# Nanobody substitutions at the surface of a HEPN domain-containing protein

The starting design is a 124-residue nanobody that sits against helices and a loop of its target, a HEPN domain-containing protein. All structures and outcomes here are computed, with each effect reflecting how a model rates the interface and nothing measured.

Target sequence: MLDEHISEVNAESELRRADHLFFVTLKYTRTCDVIKSIIRRLINAYDLAIIDALYCLKKKKKIKEIPLTPISRIESLRNSYKKIEMIDFINFYFLLRFIDKAEYTKREEFKRHVTLTVMQDDEAIEIDIDKIKEYFEKTKEFVDYVREKFK

Starting nanobody: QVQLVESGGGSVQAGGSLRLSCAASGSISSAYIMAWFRQAPGKGREGVAVILGGTILGDAVKGRFTISQDNAKNTLYLQMNSLKPEDTAMYYCAAVLFDDLGGRLLSASSYTYWGQGTQVTVSS

Co-folded model of the target and the binder:
Amino acid sequence: MLDEHISEVNAESELRRADHLFFVTLKYTRTCDVIKSIIRRLINAYDLAIIDALYCLKKKKKIKEIPLTPISRIESLRNSYKKIEMIDFINFYFLLRFIDKAEYTKREEFKRHVTLTVMQDDEAIEIDIDKIKEYFEKTKEFVDYVREKFK
Amino acid sequence: QVQLVESGGGSVQAGGSLRLSCAASGSISSAYIMAWFRQAPGKGREGVAVILGGTILGDAVKGRFTISQDNAKNTLYLQMNSLKPEDTAMYYCAAVLFDDLGGRLLSASSYTYWGQGTQVTVSS
């Protein structure tokens, strides 16, 4: 009998892949490519959690359908769910997406202080191991929020 | 269509404070990046403040101005403290869809929608 969990892609599976990249891969391969891969998994987890929230709202007839693009899904979620803490979750999602789209520079690869740097105009966003751990925890916080508040 | 309406401008003495508001109407939502710009007579539009994850302030206003937003009301705010005569300008609210953002966040050319502006005048 096949294990149904083998073929599932969901917010938690993307978090587990991010966790593996952080605790296993990044420990042995300290590159900005690995840091970037973690960020992409966090964005995937966020996108899937947004879809989970919208599916719950659709079942409650708060929306008619789930939009096809990531940005239109954000619009739908904010229009149909007005809790103040959602503002911070959405702002962090946009930060992750900005970092993923942006050109970056690399510093101290293959060392414990490996750093991916992205510029927001003249302001540097420096993503080292501590920062990527912070981003993982914030993403998990959103996934857990959706699981708790959208049943 | 997206419409942006600024309010809260006026005259104030140097050292004073003002709070500007930008109300968005129509379909604008949290999917837009919103920013404040200003234009003094005879000058180009200067980036003042934007929110994207964190805040970015223009060098001339760092430490004195604060940007915030209320997504439930589709409203962007600019708190302006310790005002100087050099802050005298028409202040504009601007917006762009996140997917359409292709340039610097404090560059006027990055933004698609603009309000009509609100005048701020700071006297000595």

Numbering runs sequentially along each chain, without an antibody scheme.

The nanobody's CDR1 lies against target Glu75 and Arg78, while CDR2 meets target Phe94, Phe98 and Gln120. CDR3 reaches from target Ile71 across those phenylalanines to the acidic loop at Asp121 and Asp122. In the framework, binder Lys62 pairs with target Glu123, and binder Asn71 rests on target Ile87.

Each design is compared with the parent sequence, the best so far. Substitutions carry forward only when a design becomes the new parent.

## The CDR1 and CDR2 loops

Problem: What does S30R do in CDR1?

Solution: Predicted binding is greatly improved, and this design becomes the parent sequence. Binder Ser30 rests against target Arg78, whereas arginine forms a salt bridge with target Glu75 and a backbone hydrogen bond to Arg78. The nanobody also settles differently, bringing its Ala31 and Ile33 onto target Phe94 while its Ile56 leaves target Gln120. Both the charge pairing and the new seating may contribute.

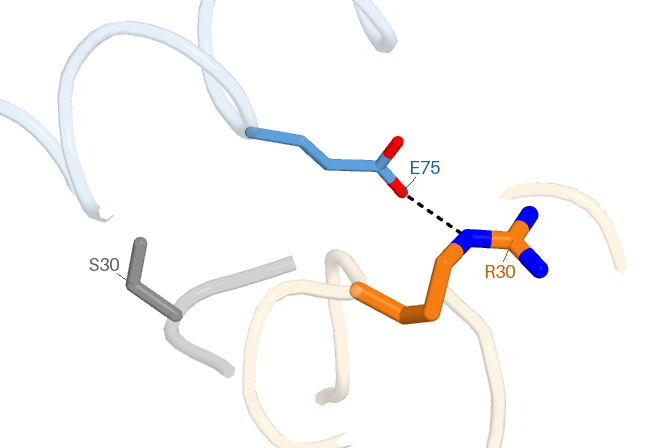
S30R near target Glu75, with the old binder laid onto the new pose, the old side chain gray, the new one orange and target residues blue. Only one of the repeated predictions is pictured each time, with dashes for its possible hydrogen bonds; only those that persist from model to model count as bonds in the text.

Problem: How does L57Y in CDR2 fare?

Solution: It scores below the parent sequence. Binder Leu57 only grazes target Glu123, and tyrosine only grazes Asp122 and Glu123. These faint contacts do not explain the decline.

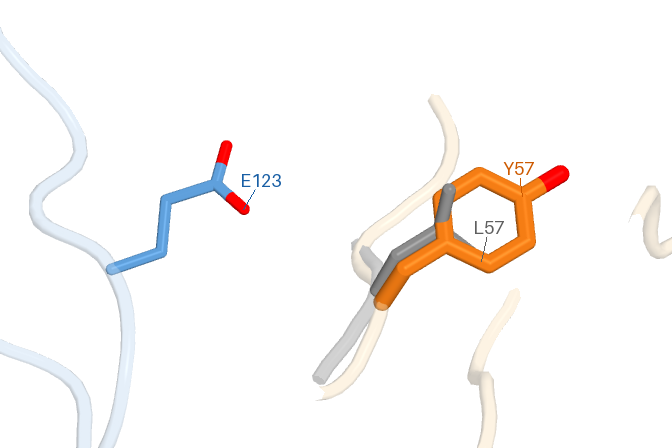
L57Y beside target Glu123.

Problem: What follows from A31V in CDR1?

Solution: The substitution is predicted to weaken binding sharply. Like alanine, valine touches target Glu75 and Phe94, but the backbone hydrogen bond to Glu75 disappears. Binder Ile33 also leaves target Phe94, and binder Phe98 leaves target Phe98. Branching right beside the backbone may disturb how the loop sits.

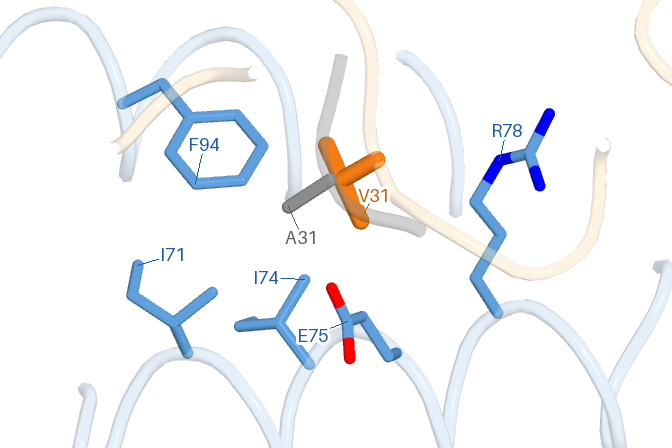
A31V among target Ile71, Ile74, Glu75, Arg78 and Phe94.

Problem: What is the effect of Y32K, also in CDR1?

Solution: The predicted effect is strongly negative. Binder Tyr32 has only marginal contact with target Arg78, yet with lysine the model cannot place the nanobody reliably. The ring may support the loop's shape, though the contacts leave the cause open.

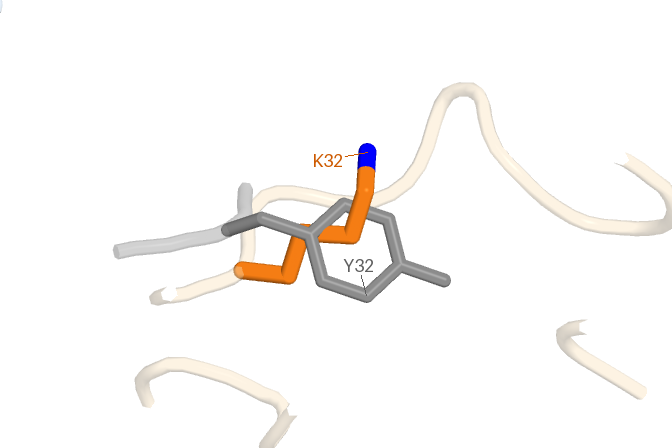
Y32K, with no target residue close enough to be drawn.

## The helical face around Glu75

Problem: What happens when A31L+L97R changes CDR1 and CDR3 together?

Solution: Predicted binding is improved, and both substitutions enter the parent sequence. Binder Leu31 touches target Glu75 and Phe94 as alanine does, losing the backbone hydrogen bond but reaching Ile74. Binder Leu97 has no consistent partner, whereas arginine forms a salt bridge with target Glu75, and binder Arg30 gives up its own.

Elsewhere, binder Asn71 gains a hydrogen bond to target Asp88. At target Asn91, binder Gly53 changes its backbone hydrogen bonding and binder Gln69 loses its bond. Added hydrophobic contact and the new charge pair are both plausible benefits, but neither substitution is tested alone.

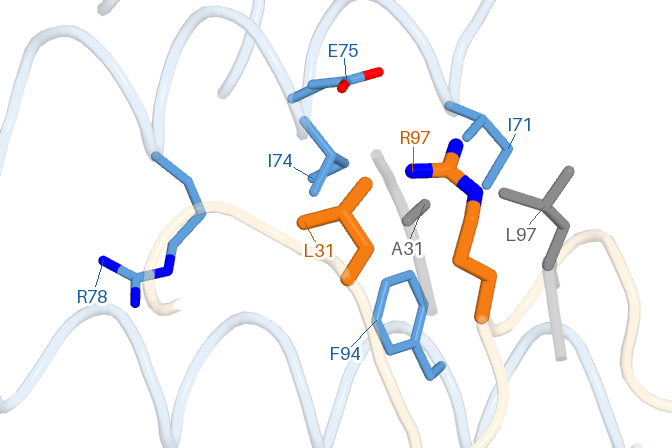
A31L+L97R with target Ile71, Ile74, Glu75, Arg78 and Phe94.

Problem: How does L31A+F98L, in the same loops, compare?

Solution: It scores far below the parent sequence. Binder Ala31 keeps target Phe94 and touches Ile71, but lacks leucine's contacts with Ile74 and Glu75. Binder Leu98 meets target Ile71, Phe94 and Arg97, as phenylalanine does. Binder Gly53 loses its bond to target Asn91, and new polar contacts, including a salt bridge from binder Asp99 to target Arg97, do not compensate. Smaller side chains may fill this surface less well, but this design cannot separate their effects.

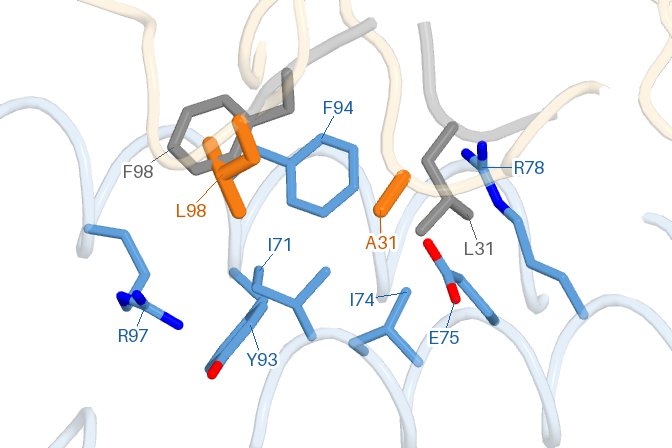
L31A+F98L with target residues including Ile71, Ile74, Glu75, Phe94 and Arg97.

## Along CDR3

Problem: What does L105V+L106M do to the complex?

Solution: The pair is predicted to destabilize it severely. Binder Leu105 lies against target Phe98 and Gln120, with a backbone hydrogen bond to Gln120, and binder Leu106 touches target Asp122. With valine and methionine, no dependable binding position emerges. The leucines may help seat CDR3 against the target loop, though either substitution could be responsible.

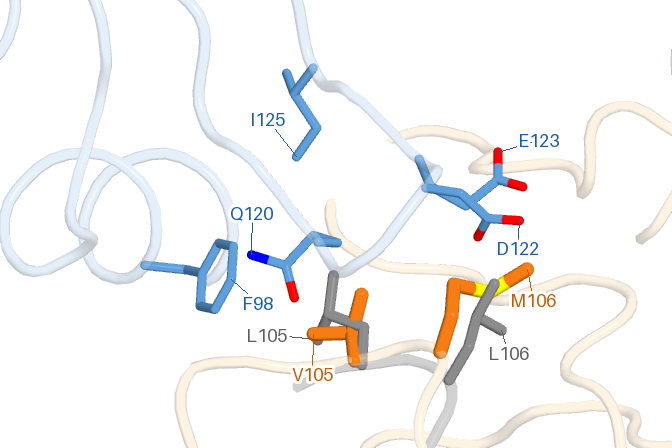
L105V+L106M near target Phe98, Gln120, Asp122, Glu123 and Ile125.

Problem: What comes of removing a charge with D99N?

Solution: Predicted binding is greatly reduced. Both aspartate and asparagine touch target Ile71, so the direct contact does not explain it. Hydrogen bonds vanish elsewhere, from binder Asn71 to target Asp88 and from binder Gly103 to target Gln120, suggesting an indirect effect on how the nanobody sits.

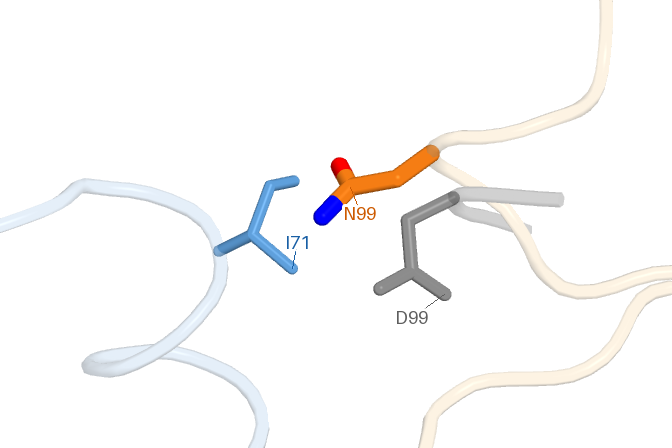
D99N beside target Ile71.

Problem: How does the shorter side chain of L101V perform?

Solution: It scores well below the parent sequence, by a wide margin. Binder Leu101 presses against target Phe98, which valine scarcely reaches, and the backbone bond from binder Gly103 to target Gln120 is lost. Leucine's extra length probably helps cover the aromatic ring.

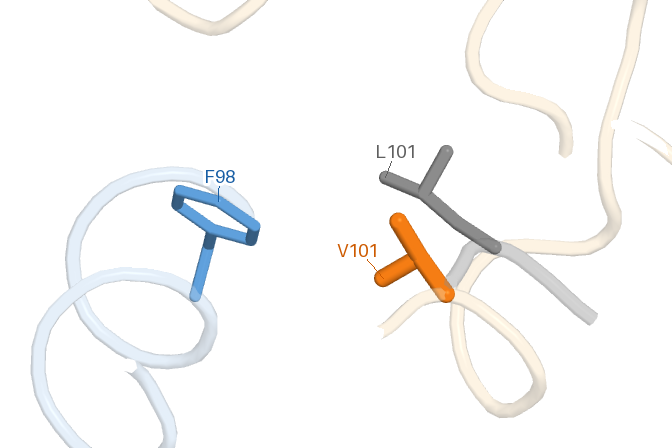
L101V beside target Phe98.

## The patch at Asn91, Phe94 and Phe98

Problem: What results from I33T+G102S, in CDR1 and CDR3?

Solution: The predicted effect is large and negative. Binder Ile33 rests on target Phe94 and binder Gly102 brushes target Phe98, but neither replacement keeps a lasting contact. Binder Gly53 also loses its bond to target Asn91. Hydroxyl groups may suit this nonpolar patch poorly, although the substitutions cannot be judged separately.

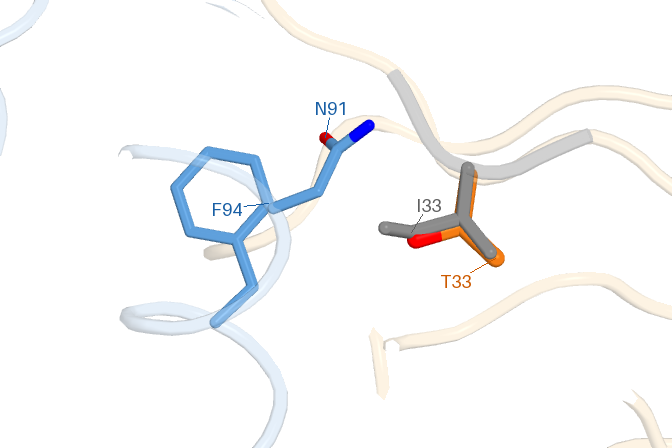
I33T near target Asn91 and Phe94.

Problem: What does G53L do in CDR2?

Solution: It is predicted to weaken binding greatly. Binder Gly53 hydrogen-bonds through its backbone to target Asn91, while the leucine design has no trustworthy placement. Glycine probably allows a close approach or backbone shape that leucine prevents.

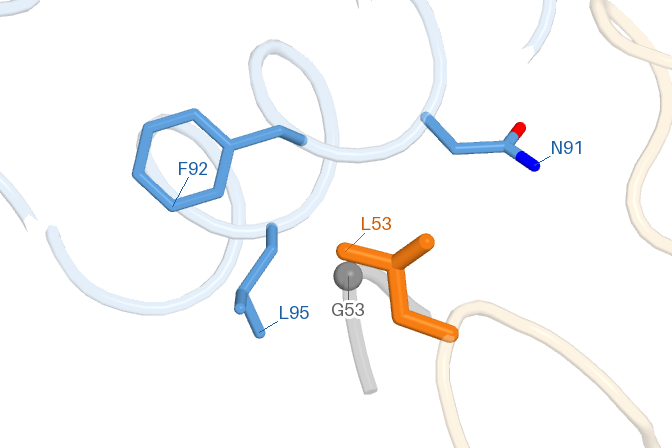
G53L near target Asn91, Phe92 and Leu95.

Problem: And L52R, at the neighboring position?

Solution: Predicted binding is sharply reduced. Binder Leu52 nestles among target Phe94, Leu95 and Phe98, whereas with arginine the model finds no convincing arrangement. Burying a charge among these hydrophobic side chains is likely costly.

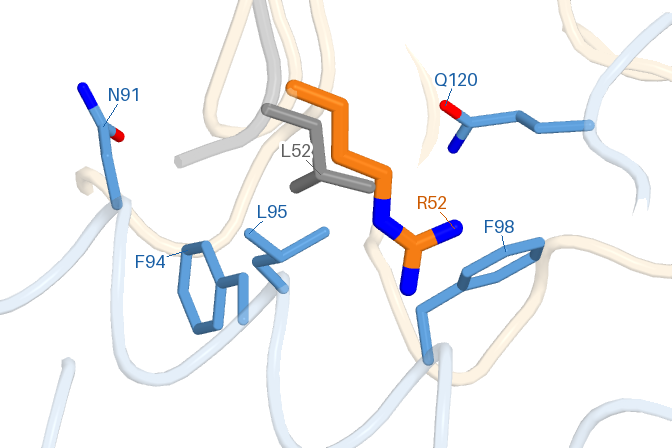
L52R with target Asn91, Phe94, Leu95, Phe98 and Gln120.

## Charged and aromatic contacts

Problem: How does R104H in CDR3 affect the complex?

Solution: It is predicted to destabilize the complex considerably. Binder Arg104 lies along target Asp121 and forms a salt bridge with it, while histidine hardly makes contact. Being shorter and mostly neutral, histidine probably cannot replace that pairing.

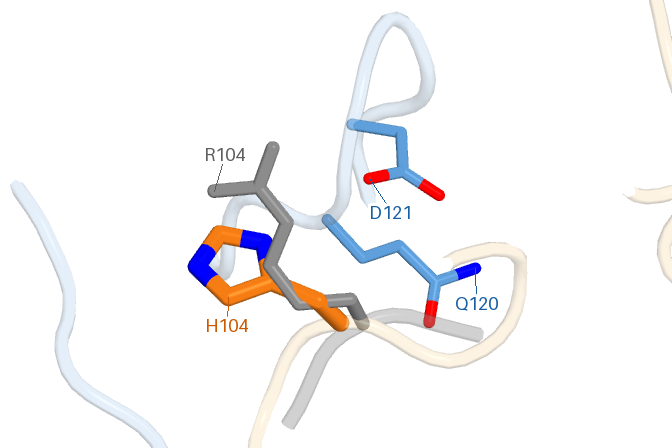
R104H near target Gln120 and Asp121.

Problem: What does F98L do on its own in CDR3?

Solution: The design scores far below the parent sequence. Leucine retains target Ile71 and Phe94 but loses phenylalanine's contact with target Arg97. Binder Ile56 leaves target Ile125 and binder Asn71 loses its bond to target Asp88, while binder Ser29 and Arg104 gain contacts. A broad ring seems to fit better here. F98L alone could thus account for the decline with L31A+F98L, leaving the role of L31A unresolved.

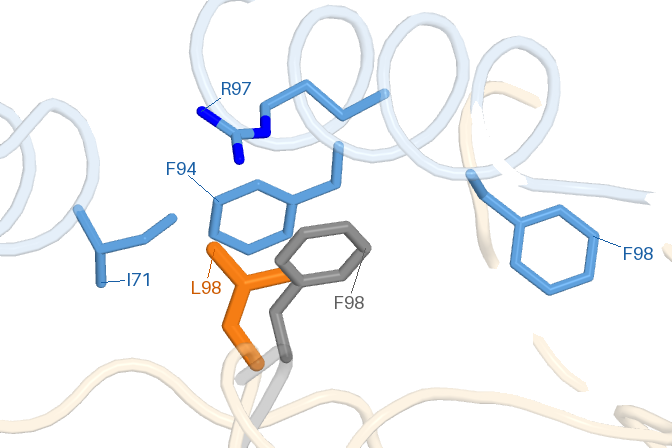
F98L among target Ile71, Phe94, Arg97 and Phe98.

Problem: How does F98R fare at that position?

Solution: The predicted effect is strongly negative. Arginine keeps target Ile71 and forms a salt bridge with Glu75, but leaves target Phe94 and Arg97. The nanobody moves, and its Leu31, Leu52 and Gly53 lose target Ile74, Leu95 and Asn91, respectively. The charge pair apparently cannot make up for the ring's packing.

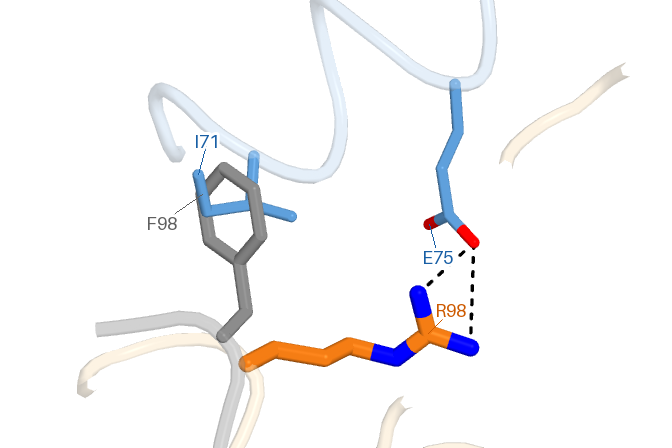
F98R near target Ile71 and Glu75, with the old binder laid onto the new pose.

Problem: What happens with L31F in CDR1?

Solution: Predicted binding is greatly reduced. Binder Leu31 fits against target Ile74, Glu75 and Phe94, but with phenylalanine the docking becomes uncertain. Together with A31V, this suggests that shape matters beyond hydrophobicity, with the ring perhaps too bulky.

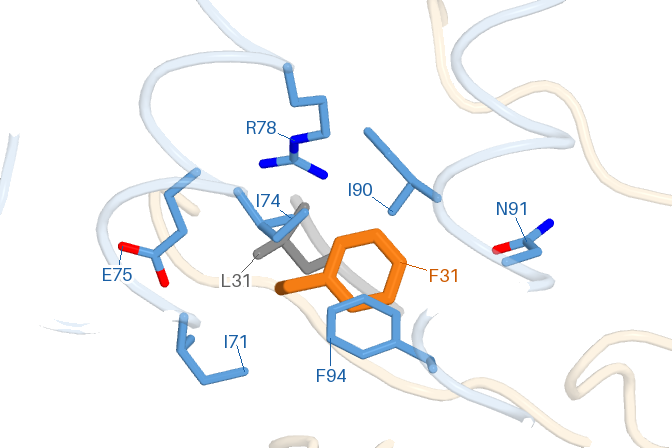
L31F with target residues including Ile74, Glu75, Ile90 and Phe94.

Problem: What is the effect of R30S in CDR1?

Solution: It is predicted to strengthen binding and becomes the parent sequence. Binder Arg30 has no persistent target contact in this background, whereas serine rests against target Arg78 and hydrogen-bonds to it. Arginine's earlier advantage may have depended on target Glu75, which now pairs with binder Arg97. Without that partner, a small polar residue seems the better neighbor for positively charged Arg78.

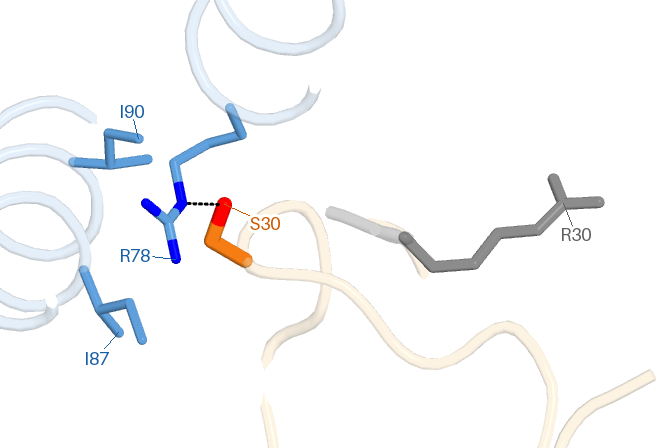
R30S near target Arg78, Ile87 and Ile90, with the old binder laid onto the new pose.

## What the target asks of a binder

The best design overall differs from the start by A31L+L97R. It scores far above the starting design, and its interface is modelled with confidence.

Final nanobody: QVQLVESGGGSVQAGGSLRLSCAASGSISSLYIMAWFRQAPGKGREGVAVILGGTILGDAVKGRFTISQDNAKNTLYLQMNSLKPEDTAMYYCAAVRFDDLGGRLLSASSYTYWGQGTQVTVSS

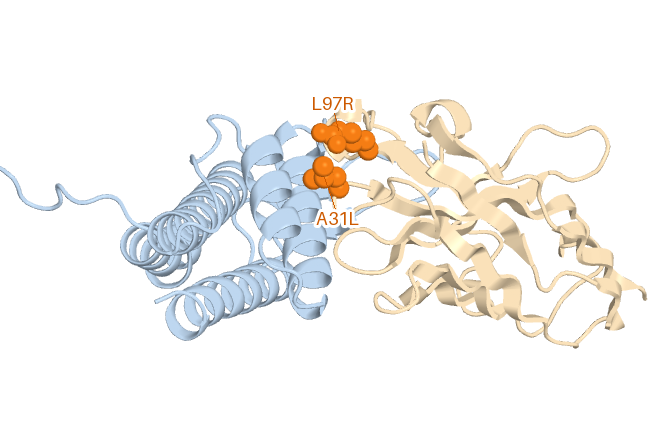
The whole final complex, with the target pale blue, the binder pale orange and side chains that differ from the start as orange spheres.

The predictions favor hydrophobic cover for the target's helical face at Ile71, Ile74, Phe94, Leu95 and Phe98. Binder Leu52, Phe98 and Leu101 have the clearest support from single substitutions. Leu31 is preferred to phenylalanine, while the evidence for Ile33, Leu105 and Leu106 comes from paired changes.

Around that patch, they favor arginines facing target Glu75 and Asp121, supplied by binder positions 97 and 104. With Glu75 paired, binder Ser30 suits target Arg78. Binder Gly53 is favored beside target Asn91, and binder Tyr32, Leu57 and Asp99 are worth retaining despite their modest direct contacts.

The predictions argue against arginine at binder positions 52 and 98, smaller side chains at 98 and 101, valine or phenylalanine at 31, and bulk at 53, as well as trading hydrophobic packing for an extra salt bridge.